Scientist: The target is a cysteine methyltransferase from Rothia, or possibly one domain of it: MDDVRVERVLRAVECIPDGSVATYGDIGNVTGESARVIGRVLALWGSTVPWWRVCNSKGEIPGHSAEALELWLADKLPIKAHGSLKLVECRVNVAALKDQVATVLDALESN

The starting antibody Fv, numbered sequentially along each chain, is: VH: QVQLQESGPGLVKPSETLSLTCTVSGFSVSPYDWHWVRQAPGKGLEWLGVIKHNGRIYYNTPFTSRLTISVDTSKNQFSLKLSSVTAADTAVYYCAREMIGVLEHWGQGTLVTVSS VL: EIVLTQSPDFQSVTPKEKVTITCRASQSFSLGLHWYQQKPDQSPKLLIKHVSTLASGIPSRFSGSGSGTDFTLTINSLEAEDAATYYCQQSYLSPWTFGQGTKLEIK

Modelled complex:
């Protein structure tokens, strides 16, 4: 996989503010990658970024439920009784994130 | 050509503040994450902390009360201040740029000696 | 905090031999383990990123492997220029940590 594409996805995830989360589709919108590619990059390379701030539309990270829950509790993120994220309370403003990330990603490419 | 160069006083008195600057050439500081690492004479590498591209800062645990990392985008520099130094802080100090969790580019390092 | 413990601390080796250095982590992770080479009076140099990916310009005699808590750097046919100290480093969890180092010398 191309290191530049990986770096762009990881940088977008690092831009998610404290107390906020994004869906795989949200990060896909920000980076121009599909949600499937976002999931794959995080599964392979995401250990160096706040991967627990990226979830599916149900507020879950399939395959990592126990580890994610521990990280969400440590970050005091809002959680439903059954252990998924309350997305309505913590979902990032995607348009604002996209604007914030655009400068970072463009500067990365021009270097 | 990516170049990182540490600068600052080579000698610092005990109890004073060690202050270093890393000057970056060949690309902008803004889109990257910047690290400080040190190495006491004859010893291993010790990670000190990072300032992330989004402004977030993380310090290694022993340094949380003494260490300040900052960035100056107008000068294309980032800096380290370590307060209340002792002889144990004598080391070569490196600045480095991160790429995907690795430190790919390192400065040449600068020795700082803490002595009366 | 993740503690990285390298083995051995020191090894004297003959040119052309296969050399294996291990790095053991105090807790499991899938990625974020990297290897650096440091020669005397020089800055560290990246060798291997993300367990097994060779950094740009690094000879193919170097390779990395491992998973979970056990990671390995291998030099398939040692050359004299490989005399150096080698460090593993993890970037999975803050604070980032380095192994204590493994010094290789030529017999």
């Amino acid at each position: 996989m191309d290191d530049v594409r990986v770096e762009r996805v990881l940088r977008a995830v690092e831009c998610i503010p404290d107390g906020s989360v994004a869906t795989y589709g949200d990060i896909g919108n920000v980076t121009g990658e599909s949600a499937r590619v976002i999931g794959r990059v995080l599964a392979l390379w995401g250990s160096t970024v706040p991967w627990w701030r990226v979830c599916n539309s149900k507020g879950e990270i399939p395959g990592h439920s126990a580890e994610a829950l521990e990280l969400w509790l440590a970050d005091k993120l809002p959680i439903k009784a059954h252990g998924s994220l309350k997305l309505v309370e913590c979902r990032v403003n995607v348009a604002a994130l996209k604007d914030q990330v655009a400068t970072v990603l463009d500067a990365l490419e021009s270097n | 050509q990516v170049q990182l160069q540490e600068s600052g006083p080579g000698l610092v008195k005990p109890s004073e503040t060690l202050s270093l600057t890393c000057t970056v050439s060949g690309f902008s500081v803004s889109p990257y994450d910047w690290h400080w690492v040190r190495q006491a004479p004859g010893k291993g590498l010790e990670w000190l902390g990072v300032i992330k591209h989004n402004g977030r800062i993380y310090y290694n645990t022993p340094f949380t009360s003494r260490l300040t990392i900052s960035v100056d985008t107008s000068k294309n520099q980032f800096s380290l201040k370590l307060s209340s130094v002792t002889a144990a802080d004598t080391a070569v100090y490196y600045c480095a740029r991160e790429m995907i969790g690795v430190l790919e580019h390192w400065g040449q390092g600068t020795l700082v000696t803490v002595s009366s | 905090e993740i503690v990285l413990t390298q083995s051995p601390d020191f090894q004297s080796v003959t040119p052309k031999e296969k050399v294996t250095i291990t790095c053991r982590a105090s807790q499991s992770f899938s990625l974020g383990l990297h290897w650096y080479q440091q020669k005397p009076d020089q800055s560290p140099k990246l060798l291997i990123k993300h367990v097994s990916t060779l950094a740009s310009g690094i000879p193919s005699r170097f390779s990395g492997s491992g998973s979970g808590t056990d990671f390995t750097l291998t030099i398939n046919s040692l050359e004299a220029e490989d005399a150096a100290t080698y460090y593993c480093q993890q970037s999975y969890l803050s604070p980032w940590t380095f192994g204590q180092g493994t010094k290789l010398e030529i017999k």

Colleague: The structures are computed rather than measured, so every effect on binding is a prediction.

Scientist: What does VL L31W, in CDR-L1, do?

Colleague: It makes a poorer predicted binder. Neither the starting design nor this mutant can be placed reliably on the target, so contacts cannot explain why. The starting design remains the baseline.

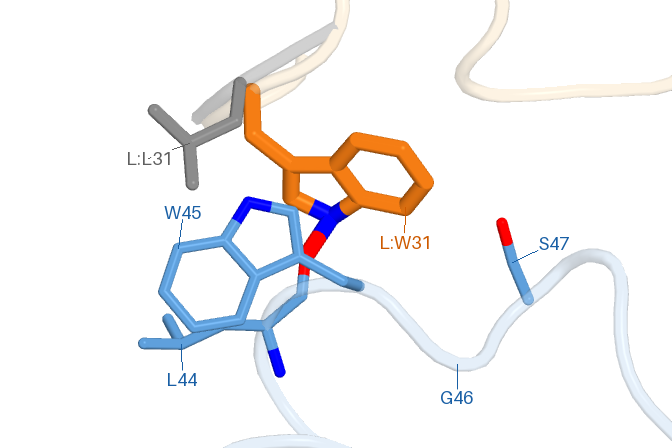
VL L31W near target L44, W45 and S47, with the old binder laid onto the new pose, the old side chain gray, the new one orange and target residues blue. These views use one predicted model apiece and draw its polar contacts as dashes; the discussion ignores those that don't recur across predictions.

Scientist: How about VH V102Y in CDR-H3 together with VL G32L in CDR-L1?

Colleague: The calculation strongly favors the pair, which becomes the baseline. The antibody now has a credible pose, in which VH Y102 hydrogen-bonds to target D3 and VL L32 rests against target W45. Tyrosine brings a hydroxyl that valine lacks, and leucine offers the tryptophan ring a nonpolar surface where glycine has no side chain. This mutant alone cannot tell us which matters more.

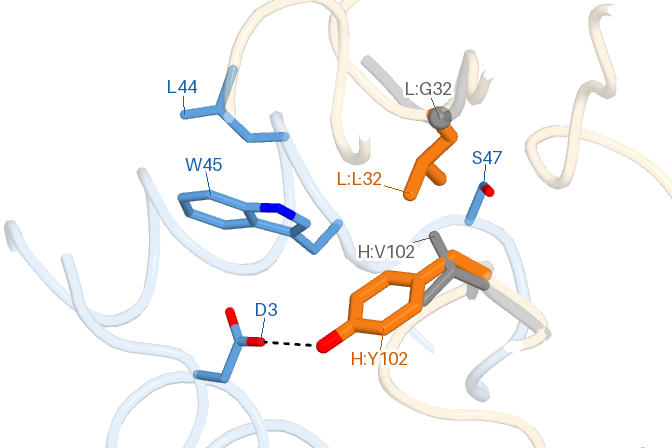
VL G32L and VH V102Y near target D3, L44 and W45, with the old binder laid onto the new pose.

Scientist: What happens with VH I100P, in CDR-H3?

Colleague: It is expected to hurt badly. The isoleucine lies against target D3, V6 and W45, and with proline the pose becomes uncertain. Proline probably covers less of that surface and may also distort the loop by restricting its backbone. Isoleucine stays.

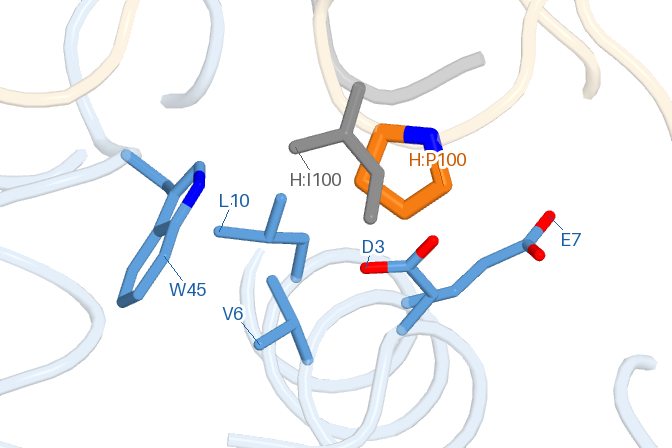
VH I100P with target D3, V6, E7, L10 and W45.

Scientist: And VH F27Y/I100R, which changes CDR-H1 as well?

Colleague: That is a far poorer predicted binder, so neither replacement is kept. In the baseline, VH F27 touches target N111 and VH I100 covers a partly hydrophobic patch, but the mutant has no dependable placement. I suspect the long, charged arginine suits that patch poorly despite the acidic residues nearby, though the two replacements are not separated here.

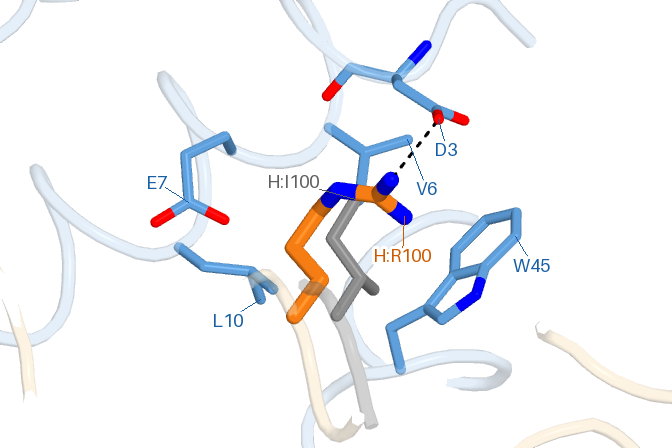
VH I100R with target D3, V6, E7, L10 and W45.

Scientist: Suppose we put the valine back, with VH Y102V.

Colleague: Predicted binding is about the same, and the baseline keeps tyrosine. The hydrogen bond to target D3 goes and valine finds no lasting partner, while VH M99 gains contact with target E7. This mutant differs from the start only by VL G32L, so that leucine appears to account for most of the earlier gain.

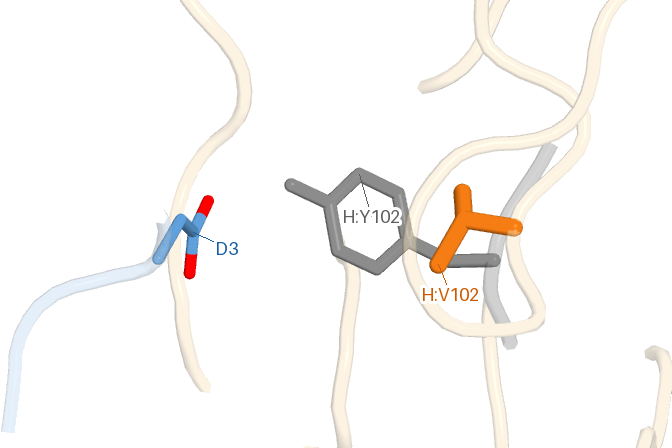
VH Y102V beside target D3.

Scientist: Then what does VL L32V do?

Colleague: The calculation disfavors it, and leucine is retained. Leucine reaches target W45, whereas valine only grazes target L44. Both are hydrophobic, so the likely issue is reach: valine is a carbon shorter and branches closer to the backbone.

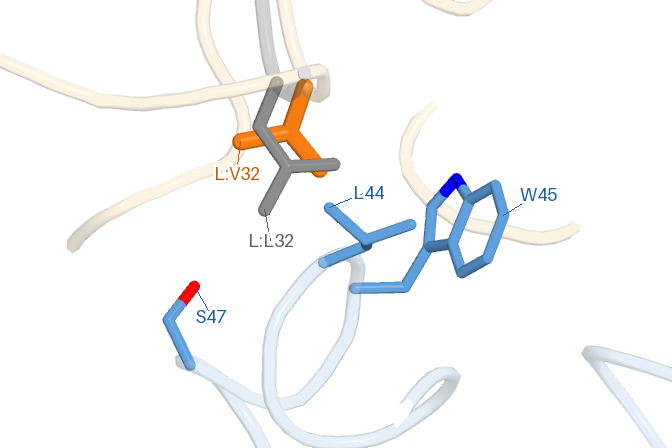
VL L32V with target L44, W45 and S47.

Scientist: What about its neighbor, with VL L31D?

Colleague: This mutant is a much poorer predicted binder and is set aside. VL L31 nestles against target L44 and W45, which aspartate hardly reaches. A carboxylate is costly to strip of water and gets little back from nonpolar partners. Since tryptophan is also disfavored here, albeit in the starting design, the position seems to prefer a hydrophobic side chain of moderate size.

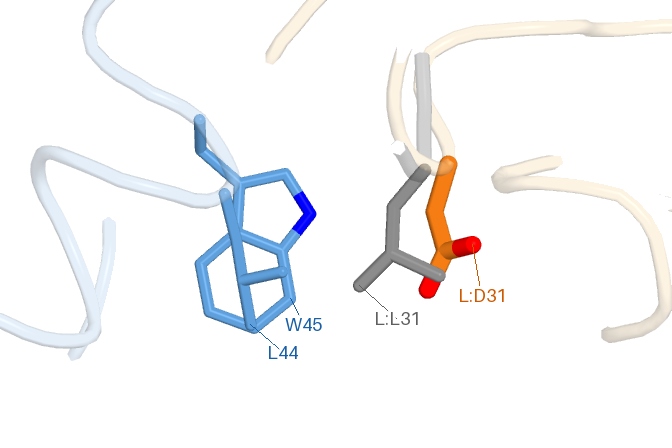
VL L31D with target L44 and W45.

Scientist: How does VH Y32K, in CDR-H1, fare?

Colleague: It is expected to help, and it joins the baseline. Tyrosine lies against target L108 and N111. Lysine keeps the L108 contact and adds a salt bridge to target E7, plausibly because it has both a hydrocarbon stem and a charged tip. Elsewhere, VH M99 gains contact with target E7 and VH I100 loses touch with target W45, so the salt bridge may not be the whole explanation.

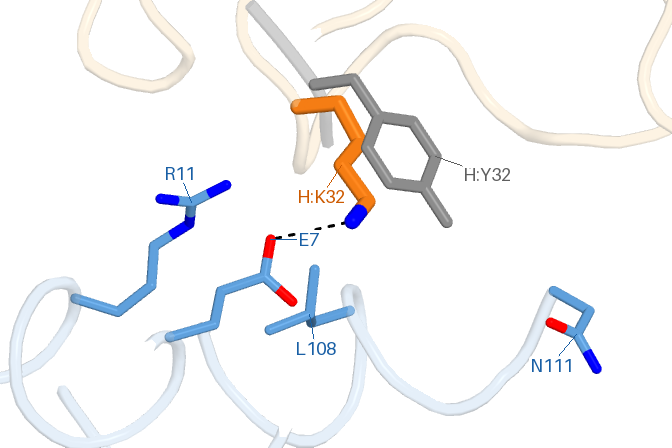
VH Y32K with target E7, R11, L108 and N111.

Scientist: What of VH F27V/H53D, spanning CDR-H1 and CDR-H2?

Colleague: It is heavily disfavored by the calculation, and the baseline stands. Beforehand, VH F27 meets target N111, while VH H53 sits against target R11 and E14 and hydrogen-bonds to the latter. Afterward, no trustworthy pose emerges. Aspartate might be repelled by target E14, and valine offers less surface than phenylalanine, so either or both could be responsible.

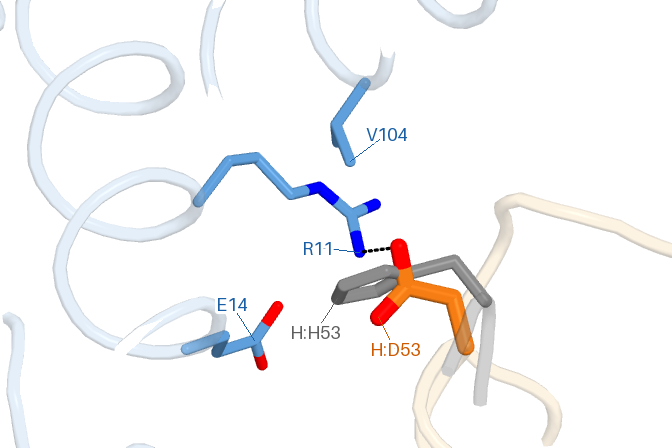
VH H53D with target R11, E14 and V104.

Scientist: And with a different CDR-H2 partner, as VH F27V/R56H?

Colleague: That is also a far poorer predicted binder and is dropped. VH V27 still touches target N111. Histidine gives up the salt bridge from VH R56 to target D18, though it also ends the arginine's closeness to the like-charged target R53.

Other contacts shift too. VH M99 loses target D3 and E7, and VH K32 comes near the positive target R11, while VH H53 gains a hydrogen bond to R11 and VH I100 regains target W45. With such widespread rearrangement, neither replacement can take the blame alone.

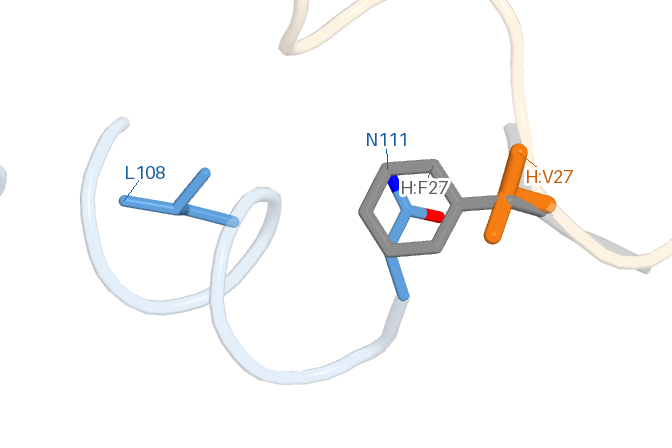
VH F27V with target L108 and N111.

Scientist: What if both replacements are in CDR-H2, as in VH K52Y/R56H?

Colleague: They are expected to hurt a great deal, so the baseline is unchanged. The salt bridges from VH K52 to target E14 and from VH R56 to target D18 vanish, and neither new residue holds a contact. VH K32 also loses its bridge to target E7, and VH F27 leaves target N111.

In return, VH D33 moves from near target E14 to pair with target R11, and VH K32 and H53 gain hydrogen bonds. Those gains apparently cannot make up for losing the bridges to the target's acidic residues.

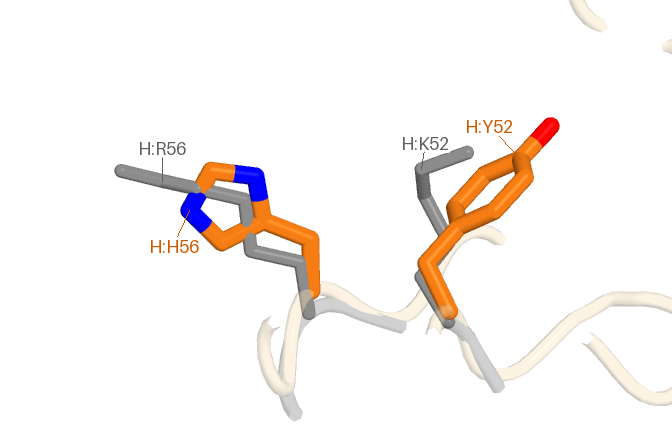
VH K52Y/R56H, with the old binder laid onto the new pose and no target residue close enough to draw.

Scientist: What does VH D33H, in CDR-H1, do?

Colleague: It gives a better predicted binder, which becomes the baseline. Aspartate sits close to the like-charged target E14, whereas histidine leans on target R11. Relief of that repulsion may let CDR-H2 settle in: VH K52 and N54 gain hydrogen bonds to the backbones of target T48 and E14, respectively, and VH H53 reaches target V104.

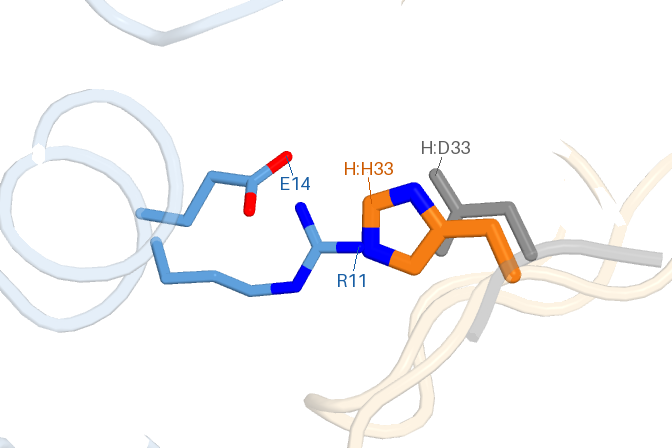
VH D33H with target R11 and E14.

Scientist: How about VH N54F, in CDR-H2?

Colleague: It is disfavored by the calculation, so asparagine stays. Phenylalanine makes contact with target E14, C15 and Q100 but cannot form asparagine's hydrogen bond to the E14 backbone. That polar interaction seems to be worth more here than the added surface.

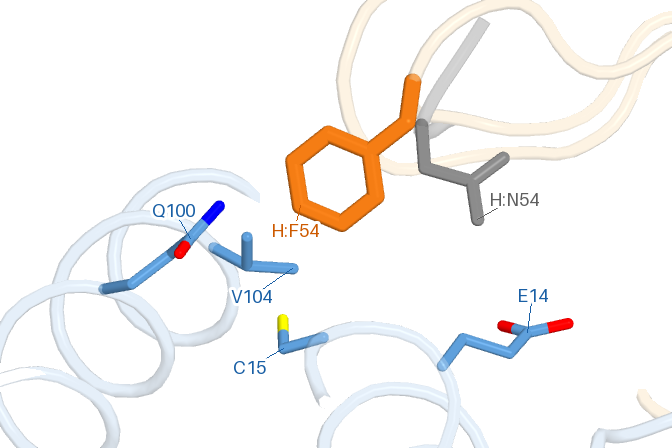
VH N54F with target E14, C15, Q100 and V104.

Scientist: And VH R56H by itself?

Colleague: The prediction hardly moves, and arginine is kept. The salt bridge to target D18 dwindles to a faint touch, but the repulsion from target R53 goes too, so the two may cancel. This casts suspicion on VH F27V and K52Y in the earlier pairs, although those mutants come from a baseline without VH D33H.

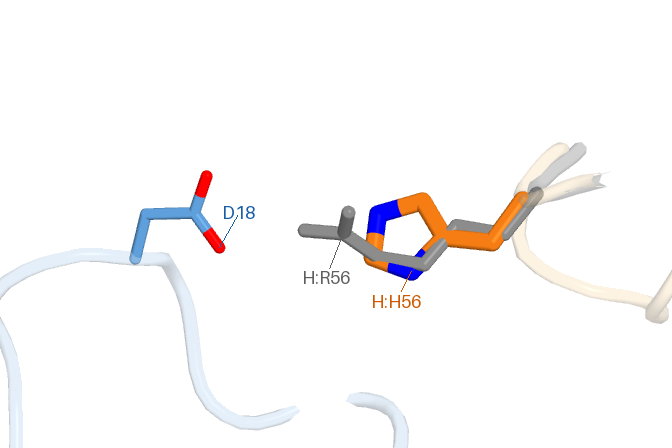
VH R56H beside target D18.

Scientist: What comes of VH S30L, in CDR-H1?

Colleague: It is expected neither to help nor to hurt, and serine remains. Serine only brushes target A107, and leucine makes no consistent contact. The position probably lies at the rim, where a larger side chain has little to grip.

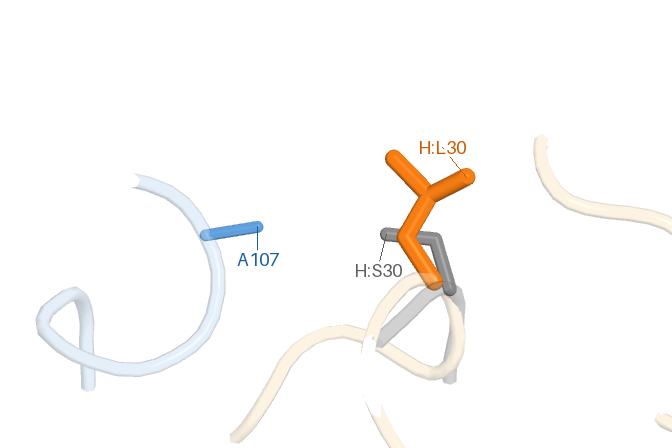
VH S30L beside target A107.

Scientist: And VH S28T, in the same loop?

Colleague: The calculation rates it about level with the baseline, which keeps serine. Both residues hydrogen-bond to target N111 through their own backbone, which is presumably why an extra methyl group matters so little.

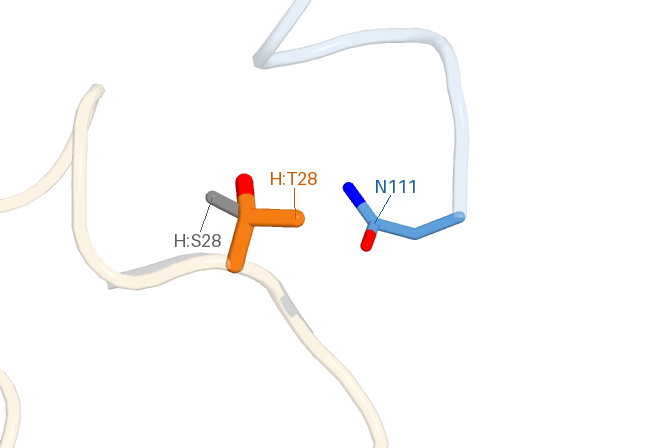
VH S28T beside target N111.

Scientist: What does VH F27Y do alone?

Colleague: It is a comparable predicted binder, so phenylalanine stays. Phenylalanine rests on target L108 and N111, while tyrosine keeps the N111 contact and hydrogen-bonds to the L108 backbone. Either ring seems to serve, which points to arginine as the likely problem in VH F27Y/I100R, though the baselines differ.

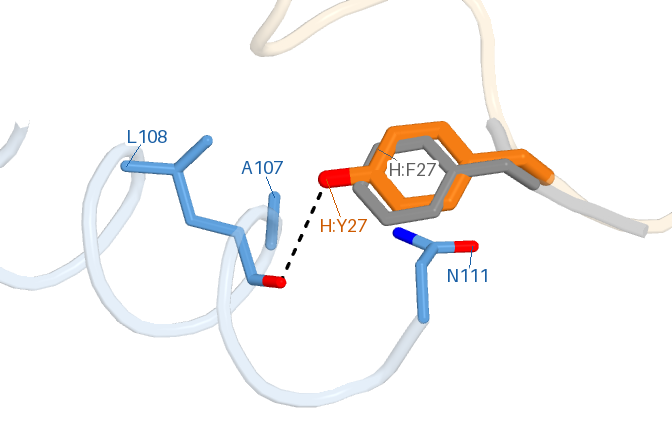
VH F27Y with target A107, L108 and N111.

Scientist: Which design comes out best overall?

Colleague: The one with VH Y32K/D33H/V102Y and VL G32L. It is a far better predicted binder than the start and has a confidently modeled interface. Its sequence is: VH: QVQLQESGPGLVKPSETLSLTCTVSGFSVSPKHWHWVRQAPGKGLEWLGVIKHNGRIYYNTPFTSRLTISVDTSKNQFSLKLSSVTAADTAVYYCAREMIGYLEHWGQGTLVTVSS VL: EIVLTQSPDFQSVTPKEKVTITCRASQSFSLLLHWYQQKPDQSPKLLIKHVSTLASGIPSRFSGSGSGTDFTLTINSLEAEDAATYYCQQSYLSPWTFGQGTKLEIK

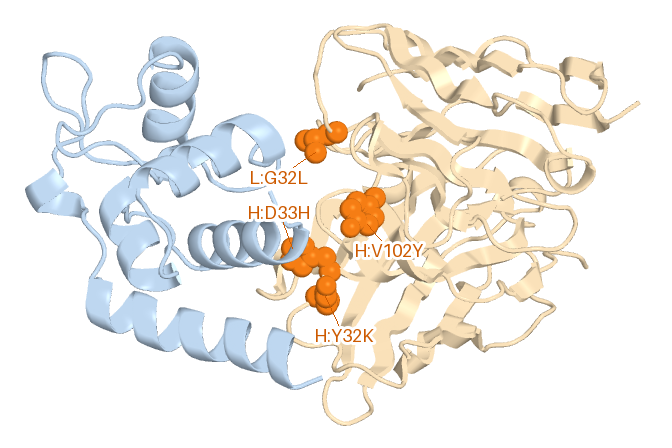
The whole final complex, with the target pale blue, the binder pale orange and side chains that differ from the start as orange spheres.

Scientist: So what does this target want from a binder?

Colleague: The predictions favor hydrophobic cover for target L44 and W45, with leucine the best of the residues tried at VL 31 and 32. They also favor isoleucine at VH 100, lying along the helix that carries target D3, V6, E7 and L10.

Around those contacts, they favor complementing the target's acidic residues: lysine at VH 32 for target E7, histidine rather than aspartate at VH 33, and a hydrogen-bonding asparagine at VH 54. VH K52 and H53, which engage target E14, and an aromatic ring at VH 27 look worth keeping, though that evidence rests on paired replacements. VH 28, 30, 56 and 102 tolerate the alternatives tried.

The predictions argue against tryptophan or aspartate at VL 31, a short side chain at VL 32, proline and probably arginine at VH 100, phenylalanine at VH 54, and negative charge facing target E14.